# A two-helix minibinder against a bacterial tyrosine phosphatase: design review

The target was a protein-tyrosine-phosphatase from Edaphobacter modestus, possibly one domain of it. Enzymes of this class remove phosphate groups from tyrosine side chains.

Target sequence: MLFVCEHGNVKSLMAASYFNQLAQELRLPFRAVSRGIAPDSTTVPPAIIQGLRADGFDVSSFHPSAVTSSDVSASQRVITIGTVLPVDAQLASAQPKIEQWNDVPPASVGYGATRDSLKRHIKELVEQLDKR

The binder was a minibinder of 68 residues, built from two helices and a tail.

Starting design: SEQEREEARERRIQRRKQQLQDFLRYLQDALRRGLFPAQFTRGNMAGVQNAIRDADRRLADPRDIYYD

Modelled complex:
């Protein structure tokens, strides 16, 4: 599973964290990673570190990585969160496995609103994966 | 220097915003011409618009550490 947001250190990191927690709880054989289209910082913002820490995640040493074509081709599902994949990655491999989440509020409005939106999407995604 | 790093960061954000604006114009034209399924094109347009708004927030407030 690949989660991609614009910078790779907020929404995609939150999504990967909550996805991995739920997938582990349900004993599903899926792991998620997070990437950015255009990483702009090398670190996670303090408020995001604090919000994830309250839910049991330590991301204080996380560094965002730019998405690569290999990331896309190696993933069973690719979820974009308020961004778009590079054109060549979309055309080359992955249109049927690309899902777009464009209704997640910005974390600057409030951590909780972003978290709740992501967890709702993740619950639906995991339910689809679990119905096999 | 810190000023040089901040100016370089602003240039990167402005360059990314320009690329996104160019892609948005392409997508608007593609929607009008029916080059791709409309839902796919509109989804890409929404993603581009979110990324442009994020770039604008970061340009307006260099200390804004939250990203869309």
């Amino acid at each position: 599973m690949l989660f991609v947001c614009e910078h790779g250190n907020v929404k995609s990191l939150m999504a990967a964290s909550y996805f991995n927690q739920l997938a582990q709880e349900l004993r599903l054989p899926f792991r998620a990673v997070s990437r950015g289209i255009a990483p702009d910082s090398t670190t996670v913002p303090p408020a995001i570190i604090q919000g994830l820490r309250a839910d049991g995640f330590d991301v204080s040493s996380f560094h965002p990585s730019a998405v690569t074509s290999s990331d896309v081709s190696a993933s069973q599902r690719v979820i974009t969160i308020g961004t778009v994949l590079p054109v060549d990655a979309q055309l080359a491999s992955a249109q049927p496995k690309i899902e777009q989440w464009n209704d997640v509020p910005p974390a600057s409005v409030g951590y909780g609103a972003t978290r709740d939106s992501l967890k709702r999407h993740i619950k639906e995604l995991v339910e689809q994966l679990d119905k096999r | 220097s810190e000023q040089e790093r901040e100016e370089a960061r602003e240039r990167r954000i402005q360059r990314r915003k320009q690329q996104l604006q160019d892609f948005l114009r392409y997508l608007q034209d593609a929607l009008r011409r029916g080059l791709f399924p409309a839902q796919f094109t509109r989804g890409n347009m929404a993603g581009v618009q979110n990324a442009i708004r994020d770039a604008d927030r970061r340009l307006a407030d260099p200390r804004d550490i939250y990203y869309d």

All the structures and binding outcomes below were generated by a structure prediction model; none was measured.

In the modelled starting complex, helix 1 set Arg16 in a salt bridge with the target's Glu6 and against its Ala38, while Phe23 lay on the target's Val84 and Val87. Helix 2 ran past the target's Gly82, Val84, Gln95 and Asn102. Along it, Phe40, Asn44, Ala46, Val48 and Asn50 made side-chain contacts, Gly43 gave a backbone hydrogen bond to Asn102, and Asp54 and Arg58 reached the target's His7. Arg58 also paired with the target's Asp40. In the tail, Tyr67 rested on the target's Val10 and Pro45, and Asp68 on its Pro106.

Each mutant below was built on the running best, which at first was this starting design.

## 1. Arg9His, Arg16Tyr, Phe40Thr, Asp54His

Four changes were made together. On helix 1, Arg9 had only grazed the target's Asp40, while Arg16 held the salt bridge with Glu6 and lay against Ala38. On helix 2, Phe40 covered the target's Gln95 and Asp54 hydrogen-bonded to its His7.

Predicted binding affinity following these changes turned out far lower, and the starting design remained the running best. The model settled on no reliable placement, so no new contacts could be read. Tyrosine carries no positive charge to pair with Glu6, which may have contributed, but the four changes cannot be separated.

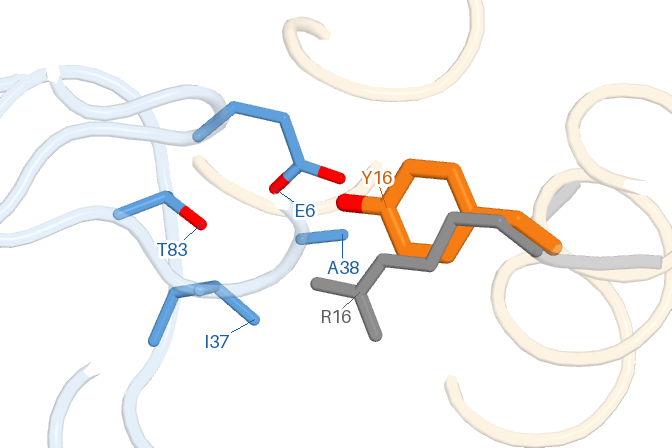
Arg16Tyr, laid onto the earlier design's pose, with the old side chain in gray, the new one in orange and the target's Glu6, Ile37, Ala38 and Thr83 in blue. These views use one predicted model apiece and draw its polar contacts as dashes; the description keeps to bonds found in a majority of the models.

## 2. Asn44Ser, Ala51Lys, Ile65Thr, Tyr66Gln

On helix 2, Asn44 lay against the target's Val84 and hydrogen-bonded to its Gln90, and Ala51 lightly met Glu6 and Gly82. In the tail, Ile65 had no steady target contact and Tyr66 only brushed Ser108.

The quadruple mutant vs. the running best: far weaker, as predicted. The starting design was kept. The binder's position was too uncertain to show what the new residues did. Lysine is much larger than alanine, so crowding at position 51 was one possible cause among the four changes.

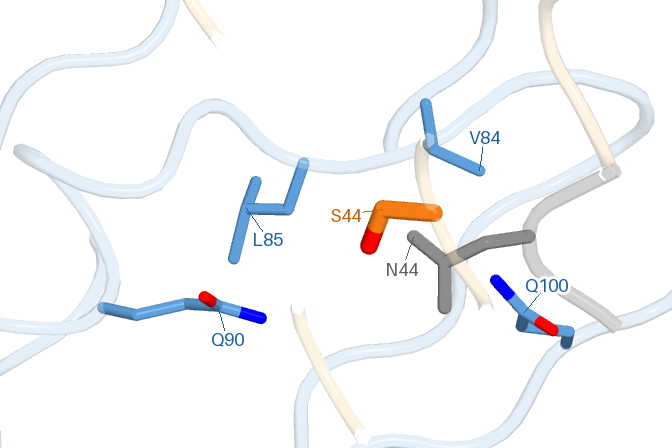
Asn44Ser beside the target's Val84, Leu85, Gln90 and Gln100.

## 3. Ile13Lys

This was a single change on helix 1, where Ile13 made only slight contact with the target's Asp40.

Judged against the running best, the Ile13Lys variant's predicted hold on the target was far looser, so the starting design stayed in place. No dependable pose emerged. The old contacts did not explain so large a loss, since a positive charge near Asp40 might have been expected to help. Perhaps the greasy isoleucine mattered more to the binder's own packing than to the target.

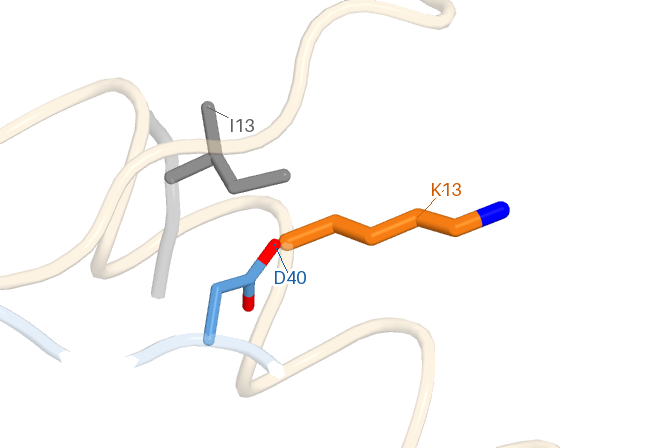
Ile13Lys, laid onto the earlier design's pose, near the target's Asp40.

## 4. Arg16Phe

Here Arg16 changed alone. It had joined the target's Glu6 in a salt bridge and rested against its Ala38.

Entry note: the Arg16Phe variant was predicted to bind the target far less tightly than the running best, which was still the starting design. Its contacts could not be assigned with confidence. Phenylalanine is uncharged and could not replace the salt bridge, the likeliest reason for the loss.

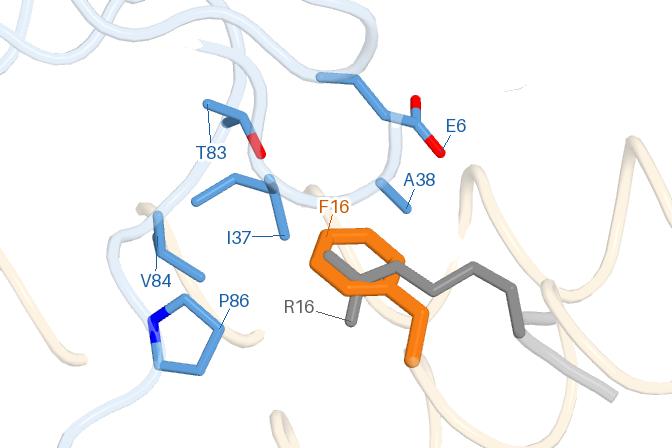
Arg16Phe with the target's Glu6, Ile37, Ala38, Thr83, Val84 and Pro86.

## 5. Ile13Tyr, Arg16His, Gly47Ser, Arg58Leu

Two changes fell on each helix. Ile13 grazed the target's Asp40, and Arg16 made its salt bridge with Glu6 and met Ala38. Gly47 sat in light contact with the target's Gly82, Thr83, Val84 and Asn102. Arg58 lay on His7 and formed a salt bridge with Asp40.

Predicted affinity following the four changes turned out far lower, and the starting design was carried forward again. The model gave no trustworthy arrangement of the new side chains. Leucine at 58 could not pair with Asp40, which probably hurt, though its share of the loss was not isolated.

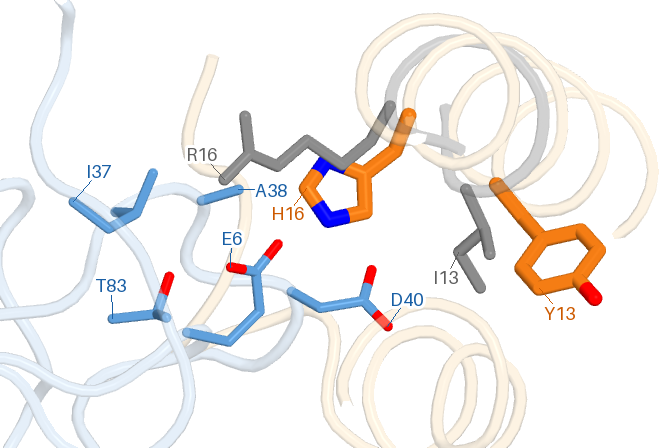
Arg16His and Ile13Tyr, laid onto the earlier design's pose, near the target's Glu6, Ile37, Ala38, Asp40 and Thr83.

## 6. Asn44Leu, Arg58Asn, Tyr67Trp, Asp68Met

On helix 2, Asn44 touched the target's Val84 and hydrogen-bonded to Gln90, while Arg58 met His7 and paired with Asp40. In the tail, Tyr67 lay on the target's Val10 and Pro45, and Asp68 on Pro106.

This mutant vs. the running best: far weaker in the prediction, leaving the starting design in place. Where the new residues would sit remained unclear. Asparagine is neutral, so the salt bridge from position 58 could not survive; that may have been part of the cause.

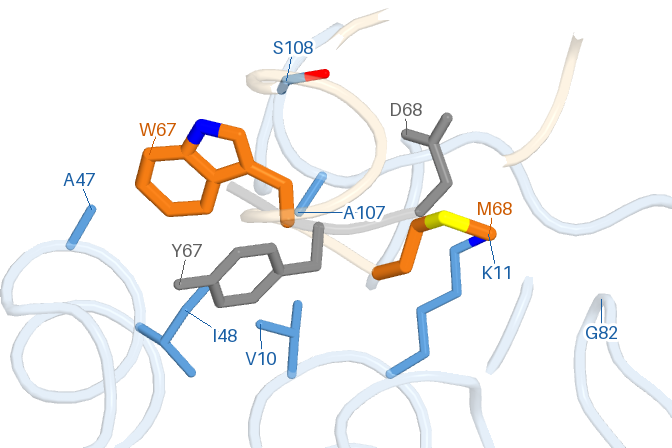
Tyr67Trp and Asp68Met near the target's Val10, Lys11, Ala47, Ile48, Gly82, Ala107 and Ser108.

## 7. Ile13Leu, Ala51Ile, Tyr66Met, Asp68Glu

Three of these positions had only slight target contact: Ile13 with Asp40, Ala51 with Glu6 and Gly82, and Tyr66 with Ser108. Asp68 rested against the target's Pro106.

Judged against the running best, the quadruple variant's predicted hold was looser, a plain loss rather than a drastic one. The starting design was retained. Again the pose was too doubtful to read contacts from. Leucine for isoleucine and glutamate for aspartate are mild swaps, which might explain the smaller drop.

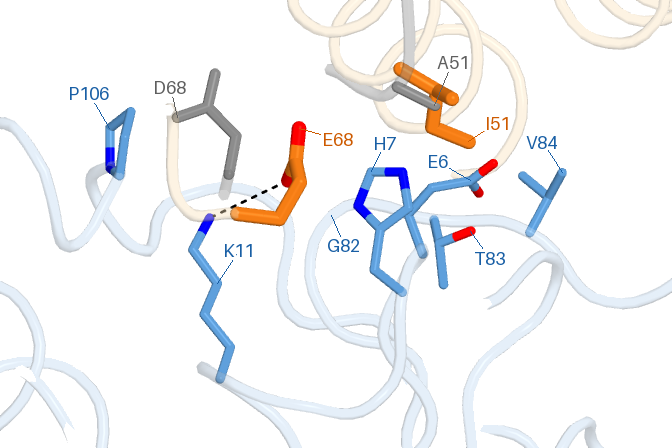
Asp68Glu and Ala51Ile near the target's Glu6, His7, Lys11, Gly82, Thr83, Val84 and Pro106.

## 8. Gly47Tyr

This single change replaced a helix 2 glycine that lay close to the target's Gly82, Thr83, Val84 and Asn102, touching each lightly.

Entry note: the Gly47Tyr variant was predicted to bind the target far less tightly than the running best, so the starting design held its place. The model could not place the complex reliably. Glycine has no side chain and tyrosine has a large one, so there was probably too little room for it here.

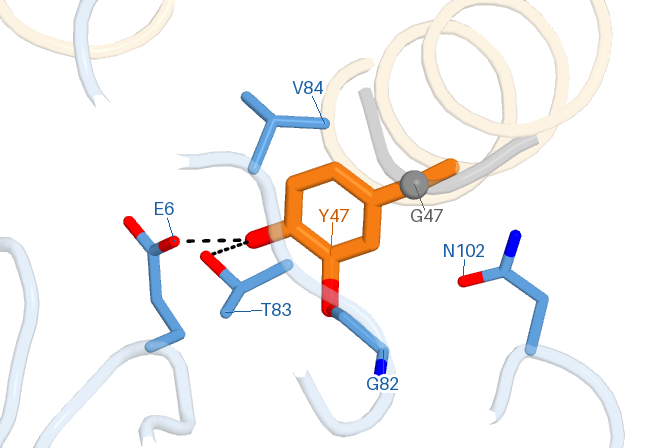
Gly47Tyr beside the target's Glu6, Gly82, Thr83, Val84 and Asn102.

## 9. Arg9Ile, Ala46Gln, Gly47Leu, Tyr66Phe

Arg9 had slight contact with the target's Asp40, Ala46 lay on Asn102, and Gly47 sat lightly against Gly82, Thr83, Val84 and Asn102. Tyr66 just reached Ser108.

Predicted affinity after these changes turned out far lower, and the starting design went forward unchanged. No new contacts could be trusted. Leucine at 47 again put bulk where glycine had been, a plausible contributor given the Gly47Tyr result.

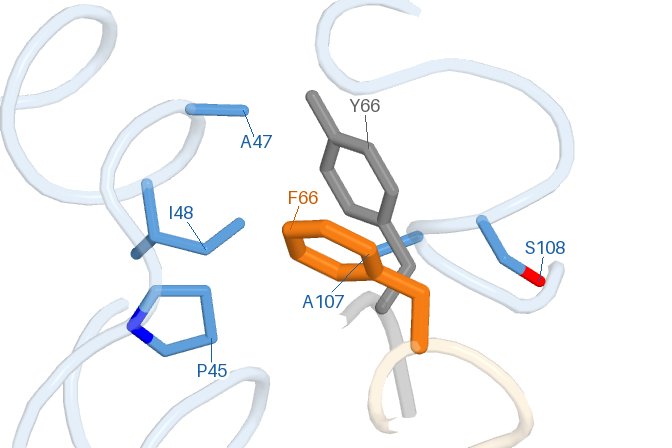
Tyr66Phe near the target's Pro45, Ala47, Ile48, Ala107 and Ser108.

## 10. Arg16Lys

Arg16 changed alone once more, this time to another positively charged residue. The arginine had its salt bridge with the target's Glu6 and its contact with Ala38.

Arg16Lys vs. the running best: far weaker, by prediction. The starting design stayed. The lysine's own contacts could not be resolved. Positive charge alone was evidently not enough in the model; arginine's larger head group, with more hydrogen-bonding capacity, may have been needed.

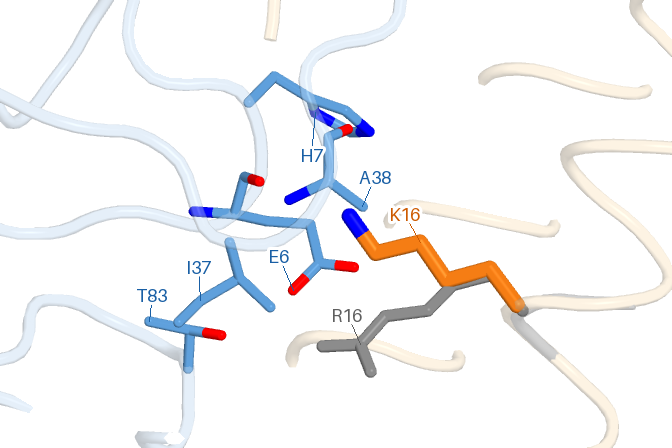
Arg16Lys, laid onto the earlier design's pose, with the target's Glu6, His7, Ile37, Ala38 and Thr83.

## 11. Gly47Ser, Val48Met, Ala51His, Arg57Trp

All four changes were on helix 2. Gly47 lightly met the target's Gly82, Thr83, Val84 and Asn102; Val48 lay on Val84; Ala51 skimmed Glu6 and Gly82; and Arg57 had slight contact with Pro106.

Judged against the running best, this variant's predicted hold on the target was far looser, and the starting design was kept. The prediction offered no firm pose. Every replacement but Arg57Trp clearly enlarged a small or medium side chain, so crowding was a reasonable suspicion, though not a proven one.

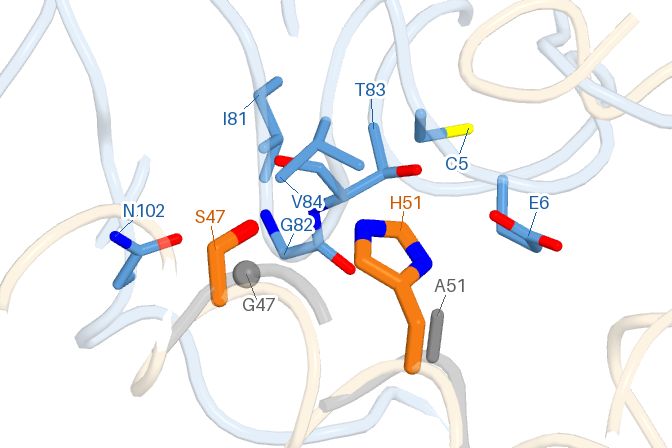
Ala51His and Gly47Ser, laid onto the earlier design's pose, near the target's Cys5, Glu6, Ile81, Gly82, Thr83, Val84 and Asn102.

## 12. Arg9Glu, Arg12Leu, Arg16Asn, Phe23Tyr

These changes ran along helix 1. Arg9 and Arg12 were both in slight contact with the target's Asp40, Arg16 bridged to Glu6 and met Ala38, and Phe23 covered Val84 and Val87.

Entry note: this variant was predicted to bind the target far less tightly than the running best, still the starting design. Its interface could not be read. Three positive charges vanished opposite an acidic patch of the target, and one became negative, so weaker charge attraction was a likely factor.

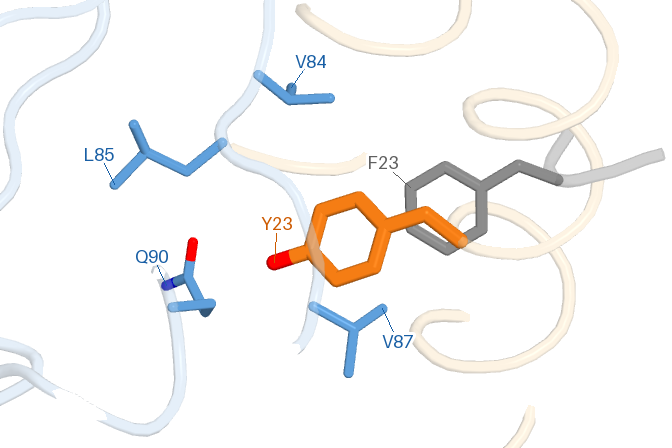
Phe23Tyr with the target's Val84, Leu85, Val87 and Gln90.

## 13. Asn44Ala

Here helix 2 carried one change. Asn44 had lain against the target's Val84 and hydrogen-bonded to its Gln90.

Predicted affinity following Asn44Ala turned out far higher, and this mutant became the running best. Ala44 made only light contact with Val84 and Gln100, and the hydrogen bond to Gln90 was gone. Nearby, however, Phe40 gained contact with the target's Ile98 and Gln100, and its backbone hydrogen-bonded to Gln100. The small, nonpolar alanine may have let this stretch of helix sit better.

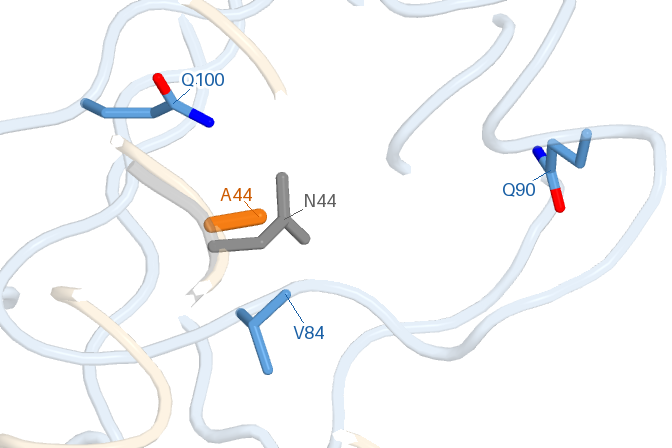
Asn44Ala with the target's Val84, Gln90 and Gln100.

## 14. Ala46Glu, Val48Ala, Ile65Thr, Tyr67Asn

These changes were added to the Asn44Ala design. There, Ala46 lay on the target's Asn102 and Val48 on Val84. Ile65 had slight contact with Pro45, and Tyr67 with Val10 and Pro45.

The quadruple mutant vs. the running best: stronger, by a plain margin in the prediction. It became the new running best. Glu46 kept its contact with Asn102, Ala48 lightly met Thr83 and Val84, Thr65 still skimmed Pro45, and Asn67 settled more fully on Val10. Asp54 lost its hydrogen bond to His7. These modest shifts did not explain the gain, and none of the four changes could be credited alone.

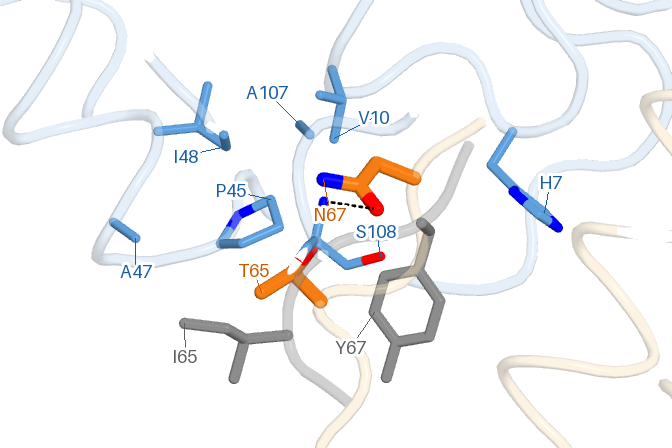
Tyr67Asn and Ile65Thr near the target's His7, Val10, Pro45, Ala47, Ile48, Ala107 and Ser108.

## 15. Arg16His, Gln39Leu, Asn50Glu, Asn67Ser

In the new running best, Arg16 still bridged to the target's Glu6 and met Ala38. Gln39 grazed Gln100, Asn50 lay on Gly82 and hydrogen-bonded to the backbone of Asn102, and Asn67 rested on Val10.

Judged against the running best, the variant's predicted hold was far looser, so the design from mutant 14 was kept. The complex had no reliable pose. Histidine is a weaker and less constant source of positive charge than arginine, which may have cost the Glu6 pairing; the other changes could also have contributed.

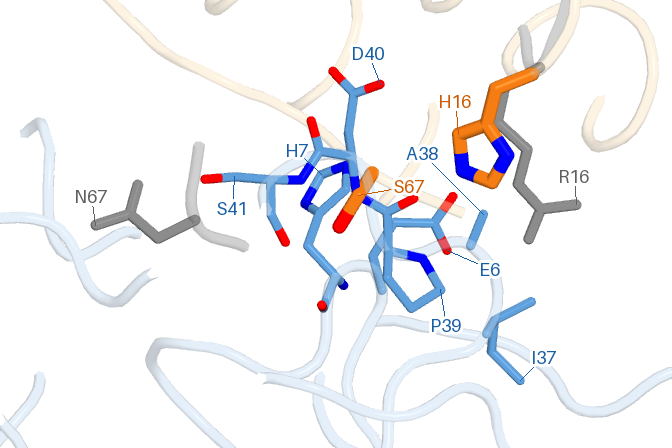
Asn67Ser and Arg16His, laid onto the earlier design's pose, near the target's Glu6, His7, Ile37, Ala38, Pro39, Asp40 and Ser41.

## 16. Tyr26Met, Gly43Thr, Asp64Ser, Asn67Phe

Tyr26 lay on the target's Val87, and Gly43 gave a backbone hydrogen bond to Asn102. In the tail, Asp64 grazed Ser108 and Asn67 rested on Val10.

Entry note: this variant was predicted to bind the target less tightly than the running best, a plain loss, and the design from mutant 14 was retained. This time the contacts were readable. Met26 stayed on Val87, Thr43 kept the backbone bond and added contact with Gln100, and Ser64 lost steady contact. Phe67 spread over Val10, Pro45, Ile48, Ala107 and Ser108, with backbone hydrogen bonding to Ser108. Elsewhere, Arg12 lost its salt bridge with Asp40, Arg57 its contact with Pro106, and Asp68 its backbone hydrogen bond to Lys11. Those losses may have outweighed the gains.

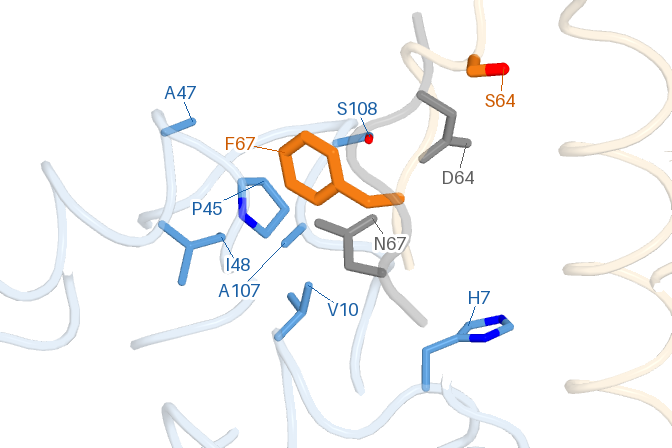
Asn67Phe and Asp64Ser near the target's His7, Val10, Pro45, Ala47, Ile48, Ala107 and Ser108.

## The final design

The overall best was mutant 14, which carried Asn44Ala, Ala46Glu, Val48Ala, Ile65Thr and Tyr67Asn. Its predicted binding was far stronger than the starting design's, with a confidently modelled interface.

Final design: SEQEREEARERRIQRRKQQLQDFLRYLQDALRRGLFPAQFTRGAMEGAQNAIRDADRRLADPRDTYND

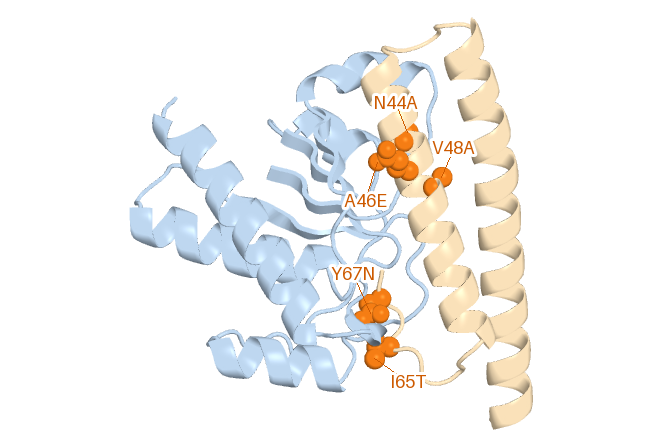
The whole final complex, with the target in pale blue, the binder in pale orange and the side chains that differ from the start as orange spheres.

## What this target wants from a binder

The predictions most clearly favored arginine at binder position 16, facing the target's Glu6 and Ala38. Phenylalanine and lysine each failed there alone, and tyrosine, histidine and asparagine failed in combinations. Charge appeared necessary but not sufficient.

Nearby, the target's Asp40 favored positive partners. Arg12 and Arg58 both paired with it in the final model, and mutants that lost either arginine did worse, though always alongside other changes. Lysine at 13 showed that adding charge nearby is no safe substitute; isoleucine is the better choice there.

Helix 2 needed small residues where it ran close to the target. Alanine at 44 was the clearest single gain, while serine and leucine there appeared only in losing combinations. Glycine at 47 should stay: tyrosine failed alone, and serine and leucine failed in company. Alanine at 51 is also best left, since every larger replacement came in a losing group.

Greasy and aromatic side chains suited the surface around the target's Val84, Pro86, Val87 and Ile98, where Phe23, Tyr26, Phe36 and Phe40 sat. Asn50 is worth keeping for its contacts with Gly82 and Asn102, although it was changed only once, in a mixture.

In the tail, asparagine at 67 belonged to the best design, and the broader contact of phenylalanine came with a weaker prediction. Glutamate at 46, alanine at 48 and threonine at 65 are sensible to keep, but their separate effects remain unknown. The predictions favor protecting the charge pairs and the close helix packing before adding bulk or new contacts.